Interviewer: This site on the PH domain-containing protein from Sodaliphilus pleomorphus offers a greasy loop with arginines nearby. How does an antibody Fv cover the hydrophobic side chains while satisfying the charges and polar backbone around them?

The target sequence is: MAYEFTASRVSGDGNAVFPDKLIITDEFVIYRKSRVIGYKETKIRLSSVGSVSVRQHLLFADIIIESKGGNVIVARGFSRGEAREIADLLEE

The starting design is: VH: QITLKESGPTLVKPTQTLTLTCTFSGFSPTTGLYVDSWIRQPPGKALEWLALILNSDETYNNPSLKSRLTVTKDTSKNQVVLTMTNMDPVDTATYYCARIIDEEDEAYWGQGTLVTVSS VL: DIQMTQSPSSLSTSVGDRVTITCRASQGIHTDLAWYQQKPGKAPKLLIYEASKLQSGVASRFSGSGSGTDFTFTISSLQPEDVATYFCQQLDPKNLTFGQGTKLEIK

The predicted pose of the binder on its target:
């Protein structure tokens, strides 16, 4: 089963039209950042996830996902509820 | 000196469209997420959230009023605009704008402006 | 839609007393709740967010607790300047619903 979470757009990220996405599949967590042309993805294999933390703000939250190999996803602009759900899905 | 100021008509007639402007001054430039909201309060009654706009132009409206509300912004003028259609006497309230600087956990409110809806 | 129900609707008590106000959400909201103070003729002031986090510059006699559906706001020792109406607000940015308010007065 695959889950897809769509971030609220954040100024200053260079995002043109499309919001960032966090995708959780059976094998990967994938962070897709939209760019002016195309997008950039960071993939971390679920078995390689080392830690997941949530930094909560007044209305929104950031999810920080670190792999055992040192790769880092910093996913900004998710609701606090979405961030909790993402963290729960990644903490098997 | 950080200020938010609501401006617009103080008296509208039923069925007319209300347009309110919030003007921001004294805020430092920020690269973080901030949210501008409109809230109203009928005299002696509870606060009611109306709508918000993010610094990215994404908007959310109160579902009970959604078709009546439009929020837009003009960053060159440091302004956020609320448009509310088909006004009715029950919409008489003090209207506030507010800014939340999400990463700083800070909220700033305007002084409010009373809008009376009557024939 | 999530409804926020405050109680009591009004409260009259003495300086130095402990004040407790409750807010109940119609569905679980985890800790996504704020408390505001509104003095007559003024805009609301944020006191507490995330159910229990005190806003900078807010006096330590104010506190909040709870999670899920049941939340409590407390003033440990009421001061004369605390006369106000207090509101809770759920913090889902898609529907920032307020409670009905609690009017606090001093005898």
């Amino acid at each position: 089963m695959a889950y897809e979470f769509t971030a609220s757009r954040v100024s200053g990220d260079g995002n043109a039209v499309f919001p960032d996405k966090l995708i959780i599949t059976d094998e990967f967590v994938i962070y897709r950042k939209s760019r002016v042309i195309g997008y950039k993805e960071t993939k971390i294999r679920l078995s390689s996830v080392g830690s997941v933390s949530v930094r909560q703000h007044l209305l929104f939250a950031d999810i920080i996902i670190e792999s055992k190999g040192g790769n880092v996803i910093v996913a900004r602009g998710f609701s606090r509820g979405e961030a909790r759900e993402i963290a729960d899905l990644l903490e098997e | 000196q950080i200020t938010l100021k609501e401006s617009g008509p103080t008296l509208v007639k039923p069925t007319q469209t209300l347009t309110l402007t919030c003007t921001f001054s004294g805020f430092s430039p920020t690269t973080g997420l901030y949210v501008d909201s409109w809230i109203r309060q009928p005299p002696g009654k509870a606060l009611e959230w109306l709508a918000l706009i993010l610094n990215s132009d994404e908007t959310y409206n109160n579902p009970s009023l959604k078709s009546r509300l439009t929020v837009t912004k003009d960053t060159s003028k440091n302004q956020v605009v609320l448009t509310m259609t088909n006004m009715d006497p029950v919409d008489t309230a003090t209207y506030y704008c507010a800014r939340i600087i999400d990463e700083e956990d800070e909220a700033y409110w305007g002084q409010g402006t009373l809008v009376t809806v009557s024939s | 839609d999530i409804q926020m129900t405050q109680s009591p609707s009004s409260l009259s008590t003495s300086v130095g007393d402990r004040v407790t106000i409750t807010c109940r959400a119609s569905q679980g909201i985890h800790t996504d709740l704020a408390w505001y103070q509104q003095k007559p003729g003024k805009a609301p002031k944020l006191l507490i967010y995330e159910a229990s986090k005190l806003q900078s510059g807010v006096a330590s006699r104010f506190s909040g607790s709870g999670s899920g559906t049941d939340f409590t706001f407390t003033i440990s020792s009421l001061q004369p300047e605390d006369v106000a109406t207090y509101f809770c607000q759920q913090l889902d940015p898609k529907n920032l619903t307020f409670g009905q308010g609690t009017k606090l007065e001093i005898k």

Designer: We can compare mutations against the running best, labelling binder residues VH or VL and numbering sequentially along each chain. All structures and binding changes here are computed predictions, not measurements.

Interviewer: Is the VH Y60T variant predicted to bind more strongly?

Designer: No, it appears comparable. The CDR-H2 tyrosine hydrogen-bonds to target S8, whereas threonine makes no lasting contact. That bond seems dispensable, and the start remains the running best.

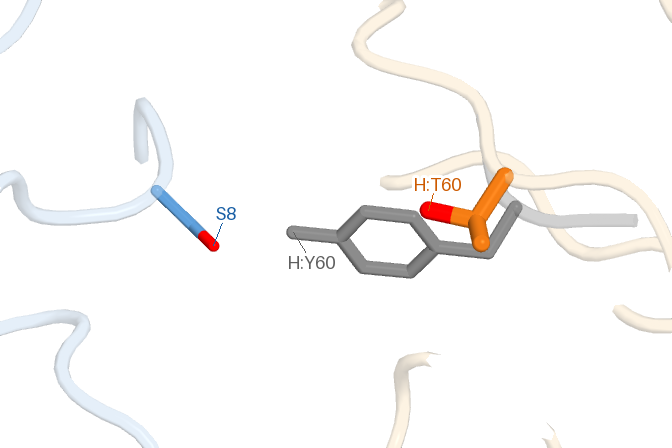
VH Y60T beside target S8, with the old side chain gray, the new one orange and the target blue. Each close-up shows one of several predicted models, with close polar atoms joined by dashes; a bond that most other predictions lack is treated as absent in the text.

Interviewer: Suppose someone swaps in VL P93T. Is that an upgrade?

Designer: No, a large predicted downgrade. This CDR-L3 proline rests against target F60, and the threonine variant has no reliable bound structure. A small polar side chain may suit this greasy spot poorly.

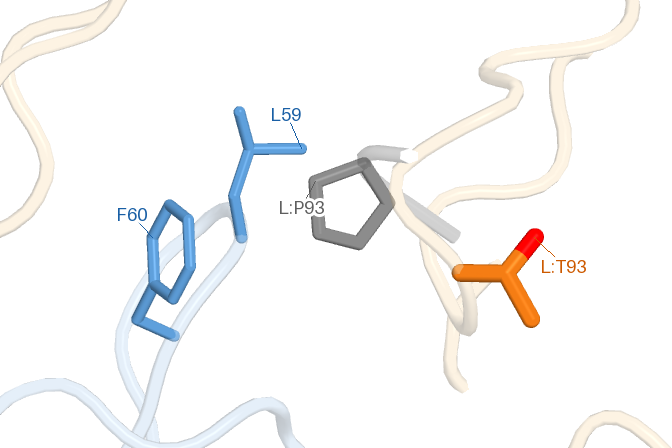
VL P93T overlaid on the earlier design's pose, with target L59 and F60.

Interviewer: What is the expected outcome of VH D57S relative to the running best?

Designer: Likely comparable, so it is not kept. Neither residue at this CDR-H2 position steadily touches the target. A salt bridge appears between VH E103 and target R76, without evident benefit.

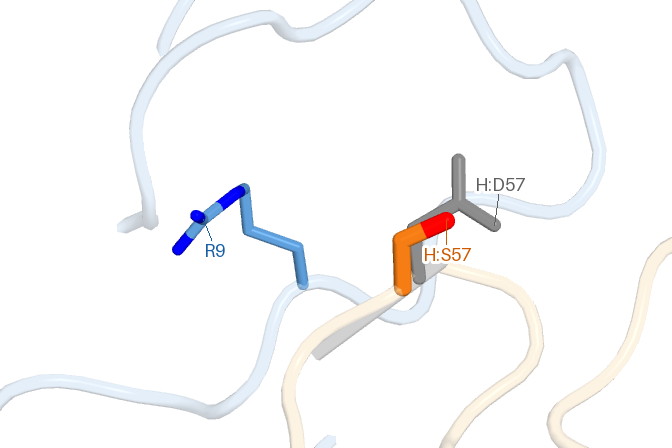
VH D57S with target R9.

Interviewer: Before I put VH D102L on the order sheet, does it hurt binding?

Designer: Yes, predicted binding suffers badly. The CDR-H3 aspartate nestles against target H57, L59 and F60 and hydrogen-bonds to the backbone of target L58, L59 and F60. A leucine side chain cannot accept such bonds, which may be why the variant cannot be placed with confidence.

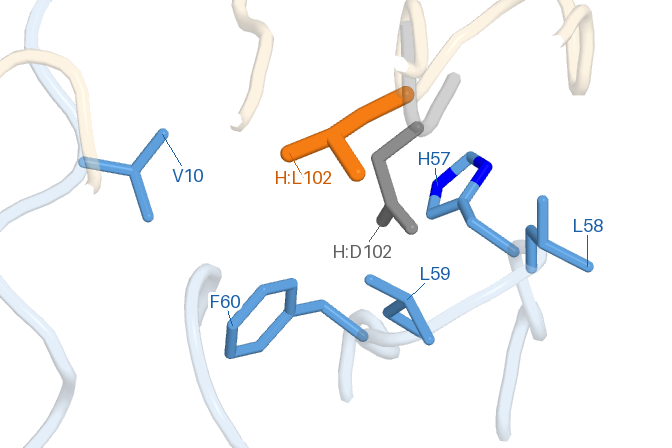
VH D102L with target V10 and H57 through F60.

Interviewer: Would VL H30Q be worth keeping?

Designer: Not especially; modelled binding barely changes. The CDR-L1 histidine lies against target R84. Glutamine preserves that contact and adds a hydrogen bond, perhaps one that merely replaces a bond to water.

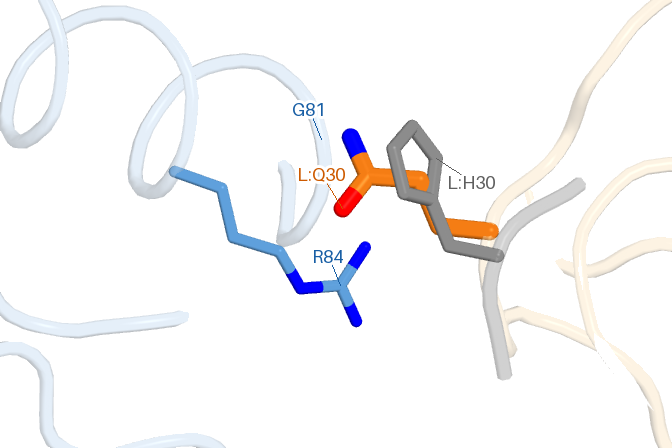
VL H30Q with target G81 and R84.

Interviewer: Is VH D102G predicted to strengthen binding?

Designer: No, it appears to bind far more weakly, and no trustworthy complex emerges. Glycine removes the carboxylate that holds the target loop's backbone, and it may also loosen CDR-H3.

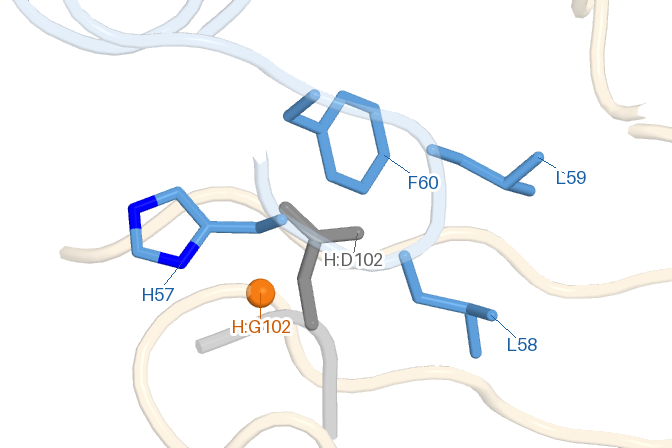
VH D102G with target H57 through F60.

Interviewer: Would swapping in VH V35I be an upgrade?

Designer: More of a wash, by prediction. The CDR-H1 valine touches target L59, and isoleucine reaches target F60 too. Elsewhere, VH E103 pairs with target R76 but nears the like-charged target D62, so effects may offset. Valine stays.

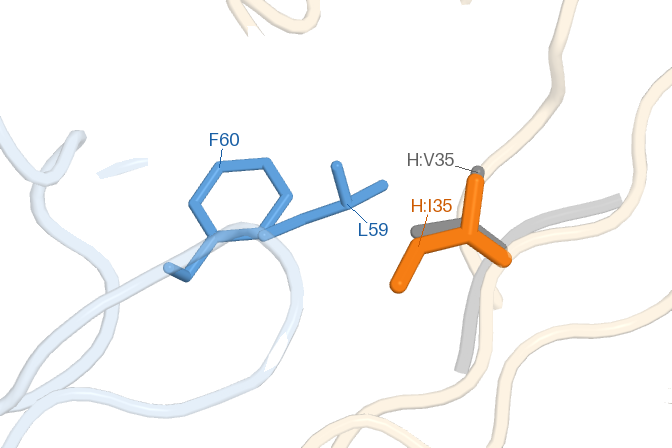
VH V35I with target L59 and F60.

Interviewer: What should we expect from VH L33I?

Designer: Binding is likely comparable to the running best. Both isomers at this CDR-H1 position meet target F60. Isoleucine adds target V10, while VH S56 loses its hydrogen bond to the backbone of target R9, plausibly an even trade.

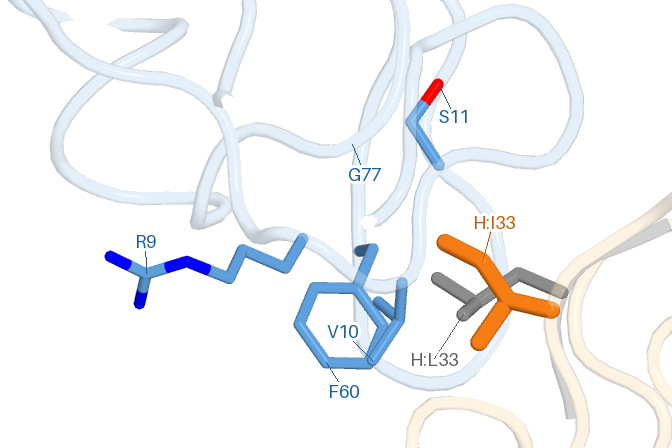
VH L33I with target R9, V10 and F60 among its surroundings.

Interviewer: Before I order VH D102S, does it hurt?

Designer: Yes, computed binding suffers, and the bound arrangement is uncertain. Serine costs less than leucine or glycine, possibly because its hydroxyl can still hydrogen-bond. It seems a poor substitute, though, for a carboxylate that engages consecutive backbone amides.

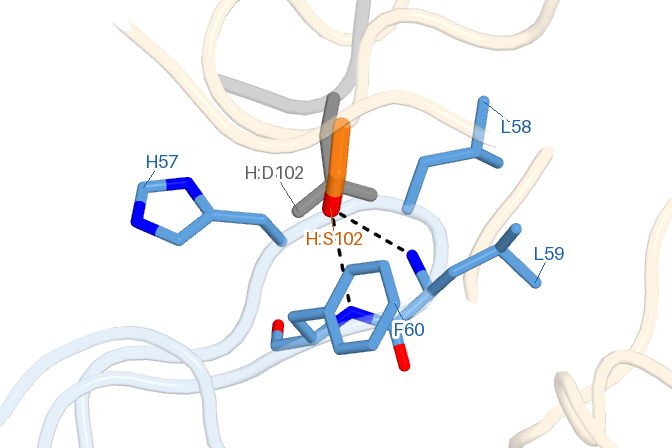
VH D102S with target H57 through F60.

Interviewer: If VH L33F were adopted, would it be worth keeping?

Designer: Yes, predicted binding improves, making this the running best. Phenylalanine retains target F60 and adds target R9; a flat aromatic face can suit both another ring and an arginine.

The contacts of CDR-H2 shift too. VH L54 moves from target F60 to S8, and VH N55 touches target R9 and bonds to the backbone of target V10. Meanwhile VH V35 loses target L59, and VH S56 loses its bond to target R9. The benefit may reflect this whole rearrangement.

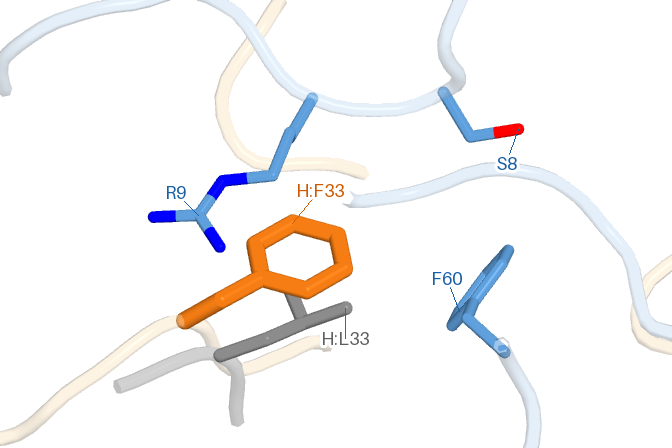
VH L33F with target S8, R9 and F60.

Interviewer: Is VH F33R predicted to bind more strongly?

Designer: No, it appears weaker. Arginine exchanges contacts with target R9 and F60 for one with target V10 and a salt bridge to target D62. VH E58 also replaces VH E103 as the charge partner of target R9. The new pairings apparently cannot repay the lost aromatic packing, so phenylalanine stays.

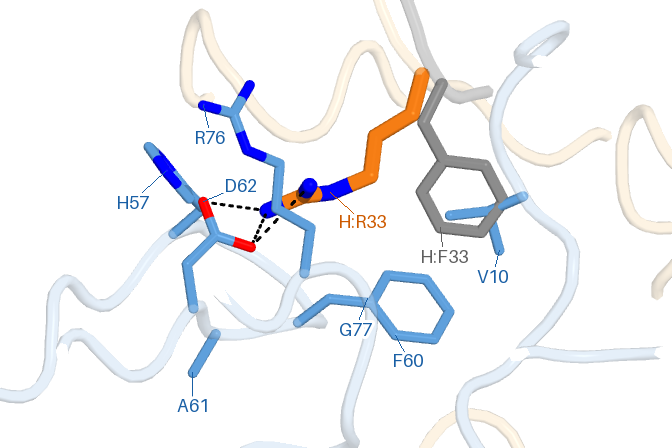
VH F33R with target residues including V10, F60 and D62.

Interviewer: Suppose we substitute VL E50L. An upgrade?

Designer: Yes, a predicted upgrade, and it joins VH L33F in the running best. The CDR-L2 glutamate touches target Q56 and R80, forming a salt bridge with the latter. Leucine keeps both contacts without the bridge, and the VL L91 backbone gains a hydrogen bond to target R80. With VL D32 already pairing with that arginine, a second acid may not justify the cost of shedding its water.

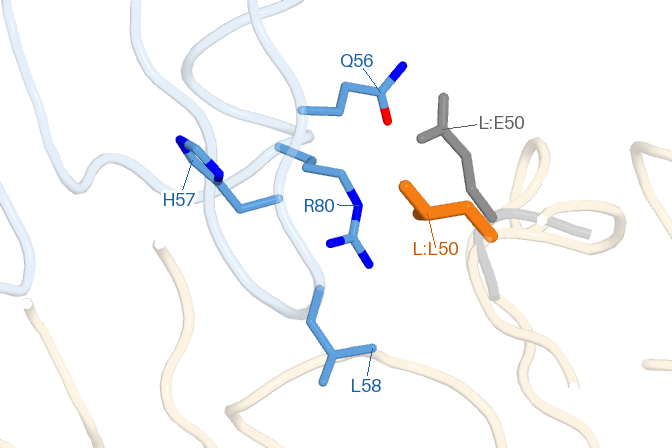
VL E50L with target Q56, H57, L58 and R80.

Interviewer: How is VH V35F expected to compare with the running best?

Designer: Binding is likely impaired, so valine remains. In this design it touches target F60, as does phenylalanine. VH L52 and VL P93 even gain contact with target L59, so the contacts do not explain the decline. Crowding is one possibility.

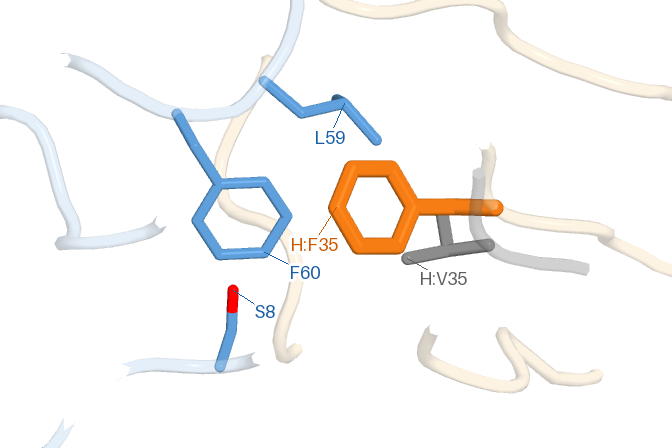
VH V35F with target S8, L59 and F60.

Interviewer: Before VL P93F goes on the order sheet, does it hurt binding?

Designer: No, it is predicted to help, and it is carried forward. Proline touches only target F60, while phenylalanine spans target L59 and F60, probably covering the hydrophobic loop more fully. At target R84, a hydrogen bond from VL H30 appears and the salt bridge from VL D32 disappears.

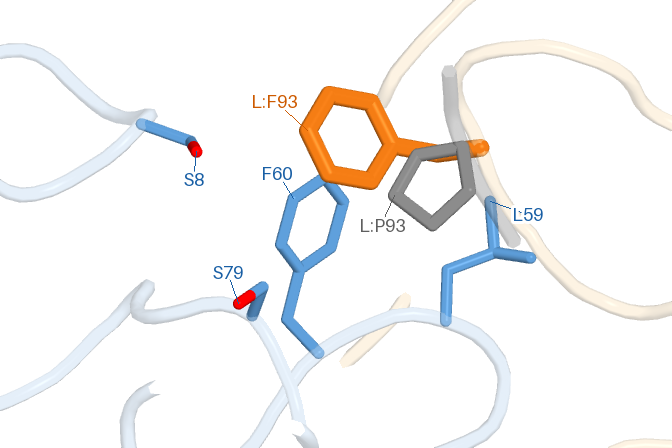
VL P93F with target S8, L59, F60 and S79.

Interviewer: Would VL F93M be worth adopting?

Designer: No, modelled binding declines. Methionine keeps target F60 but releases target L59, which VH V35 picks up, and VH N55 loses its bond to the backbone of target V10. A flexible chain seems to cover this patch less well than a broad ring.

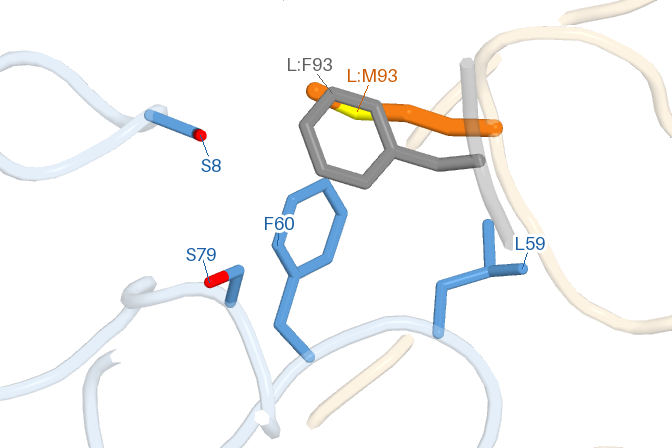
VL F93M with target S8, L59, F60 and S79.

Interviewer: Which design ranks best overall?

Designer: The one carrying VH L33F and VL E50L/P93F. Its predicted binding is far better than the start's, with moderate confidence in the modelled interface.

Its sequence is: VH: QITLKESGPTLVKPTQTLTLTCTFSGFSPTTGFYVDSWIRQPPGKALEWLALILNSDETYNNPSLKSRLTVTKDTSKNQVVLTMTNMDPVDTATYYCARIIDEEDEAYWGQGTLVTVSS VL: DIQMTQSPSSLSTSVGDRVTITCRASQGIHTDLAWYQQKPGKAPKLLIYLASKLQSGVASRFSGSGSGTDFTFTISSLQPEDVATYFCQQLDFKNLTFGQGTKLEIK

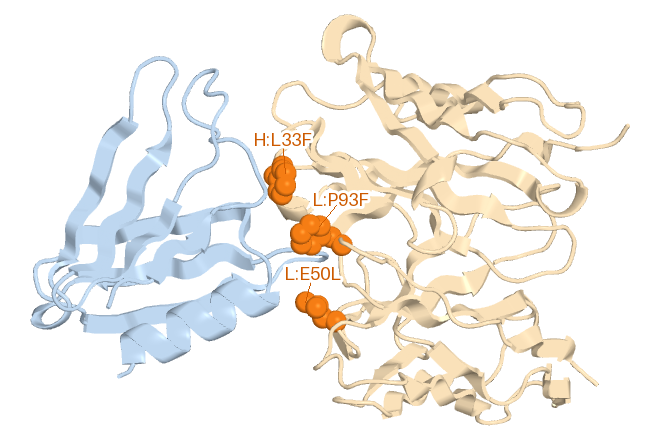
The final complex, with the target pale blue, the binder pale orange and side chains that differ from the start as orange spheres.

Interviewer: What does this target want from a binder?

Designer: The predictions favor gripping the target's L58 to F60 loop by both backbone and side chains. Aspartate at VH 102 holds the backbone, assisted by VH D105. Phenylalanines at VH 33 and VL 93 cover target F60 and reach target R9 and L59, respectively. VH I100 and VL L46, Y49 and L91 surround the loop's leucines, although no trial tests them. At target R80, the favored arrangement is leucine at VL 50 with VL D32 supplying the charge.

They argue against replacing VH D102, or placing arginine at VH 33, phenylalanine at VH 35, or threonine or methionine at VL 93. Single hydrogen bonds at the periphery appear to matter little, while backbone anchoring and well-placed hydrophobic cover seem to carry the interface.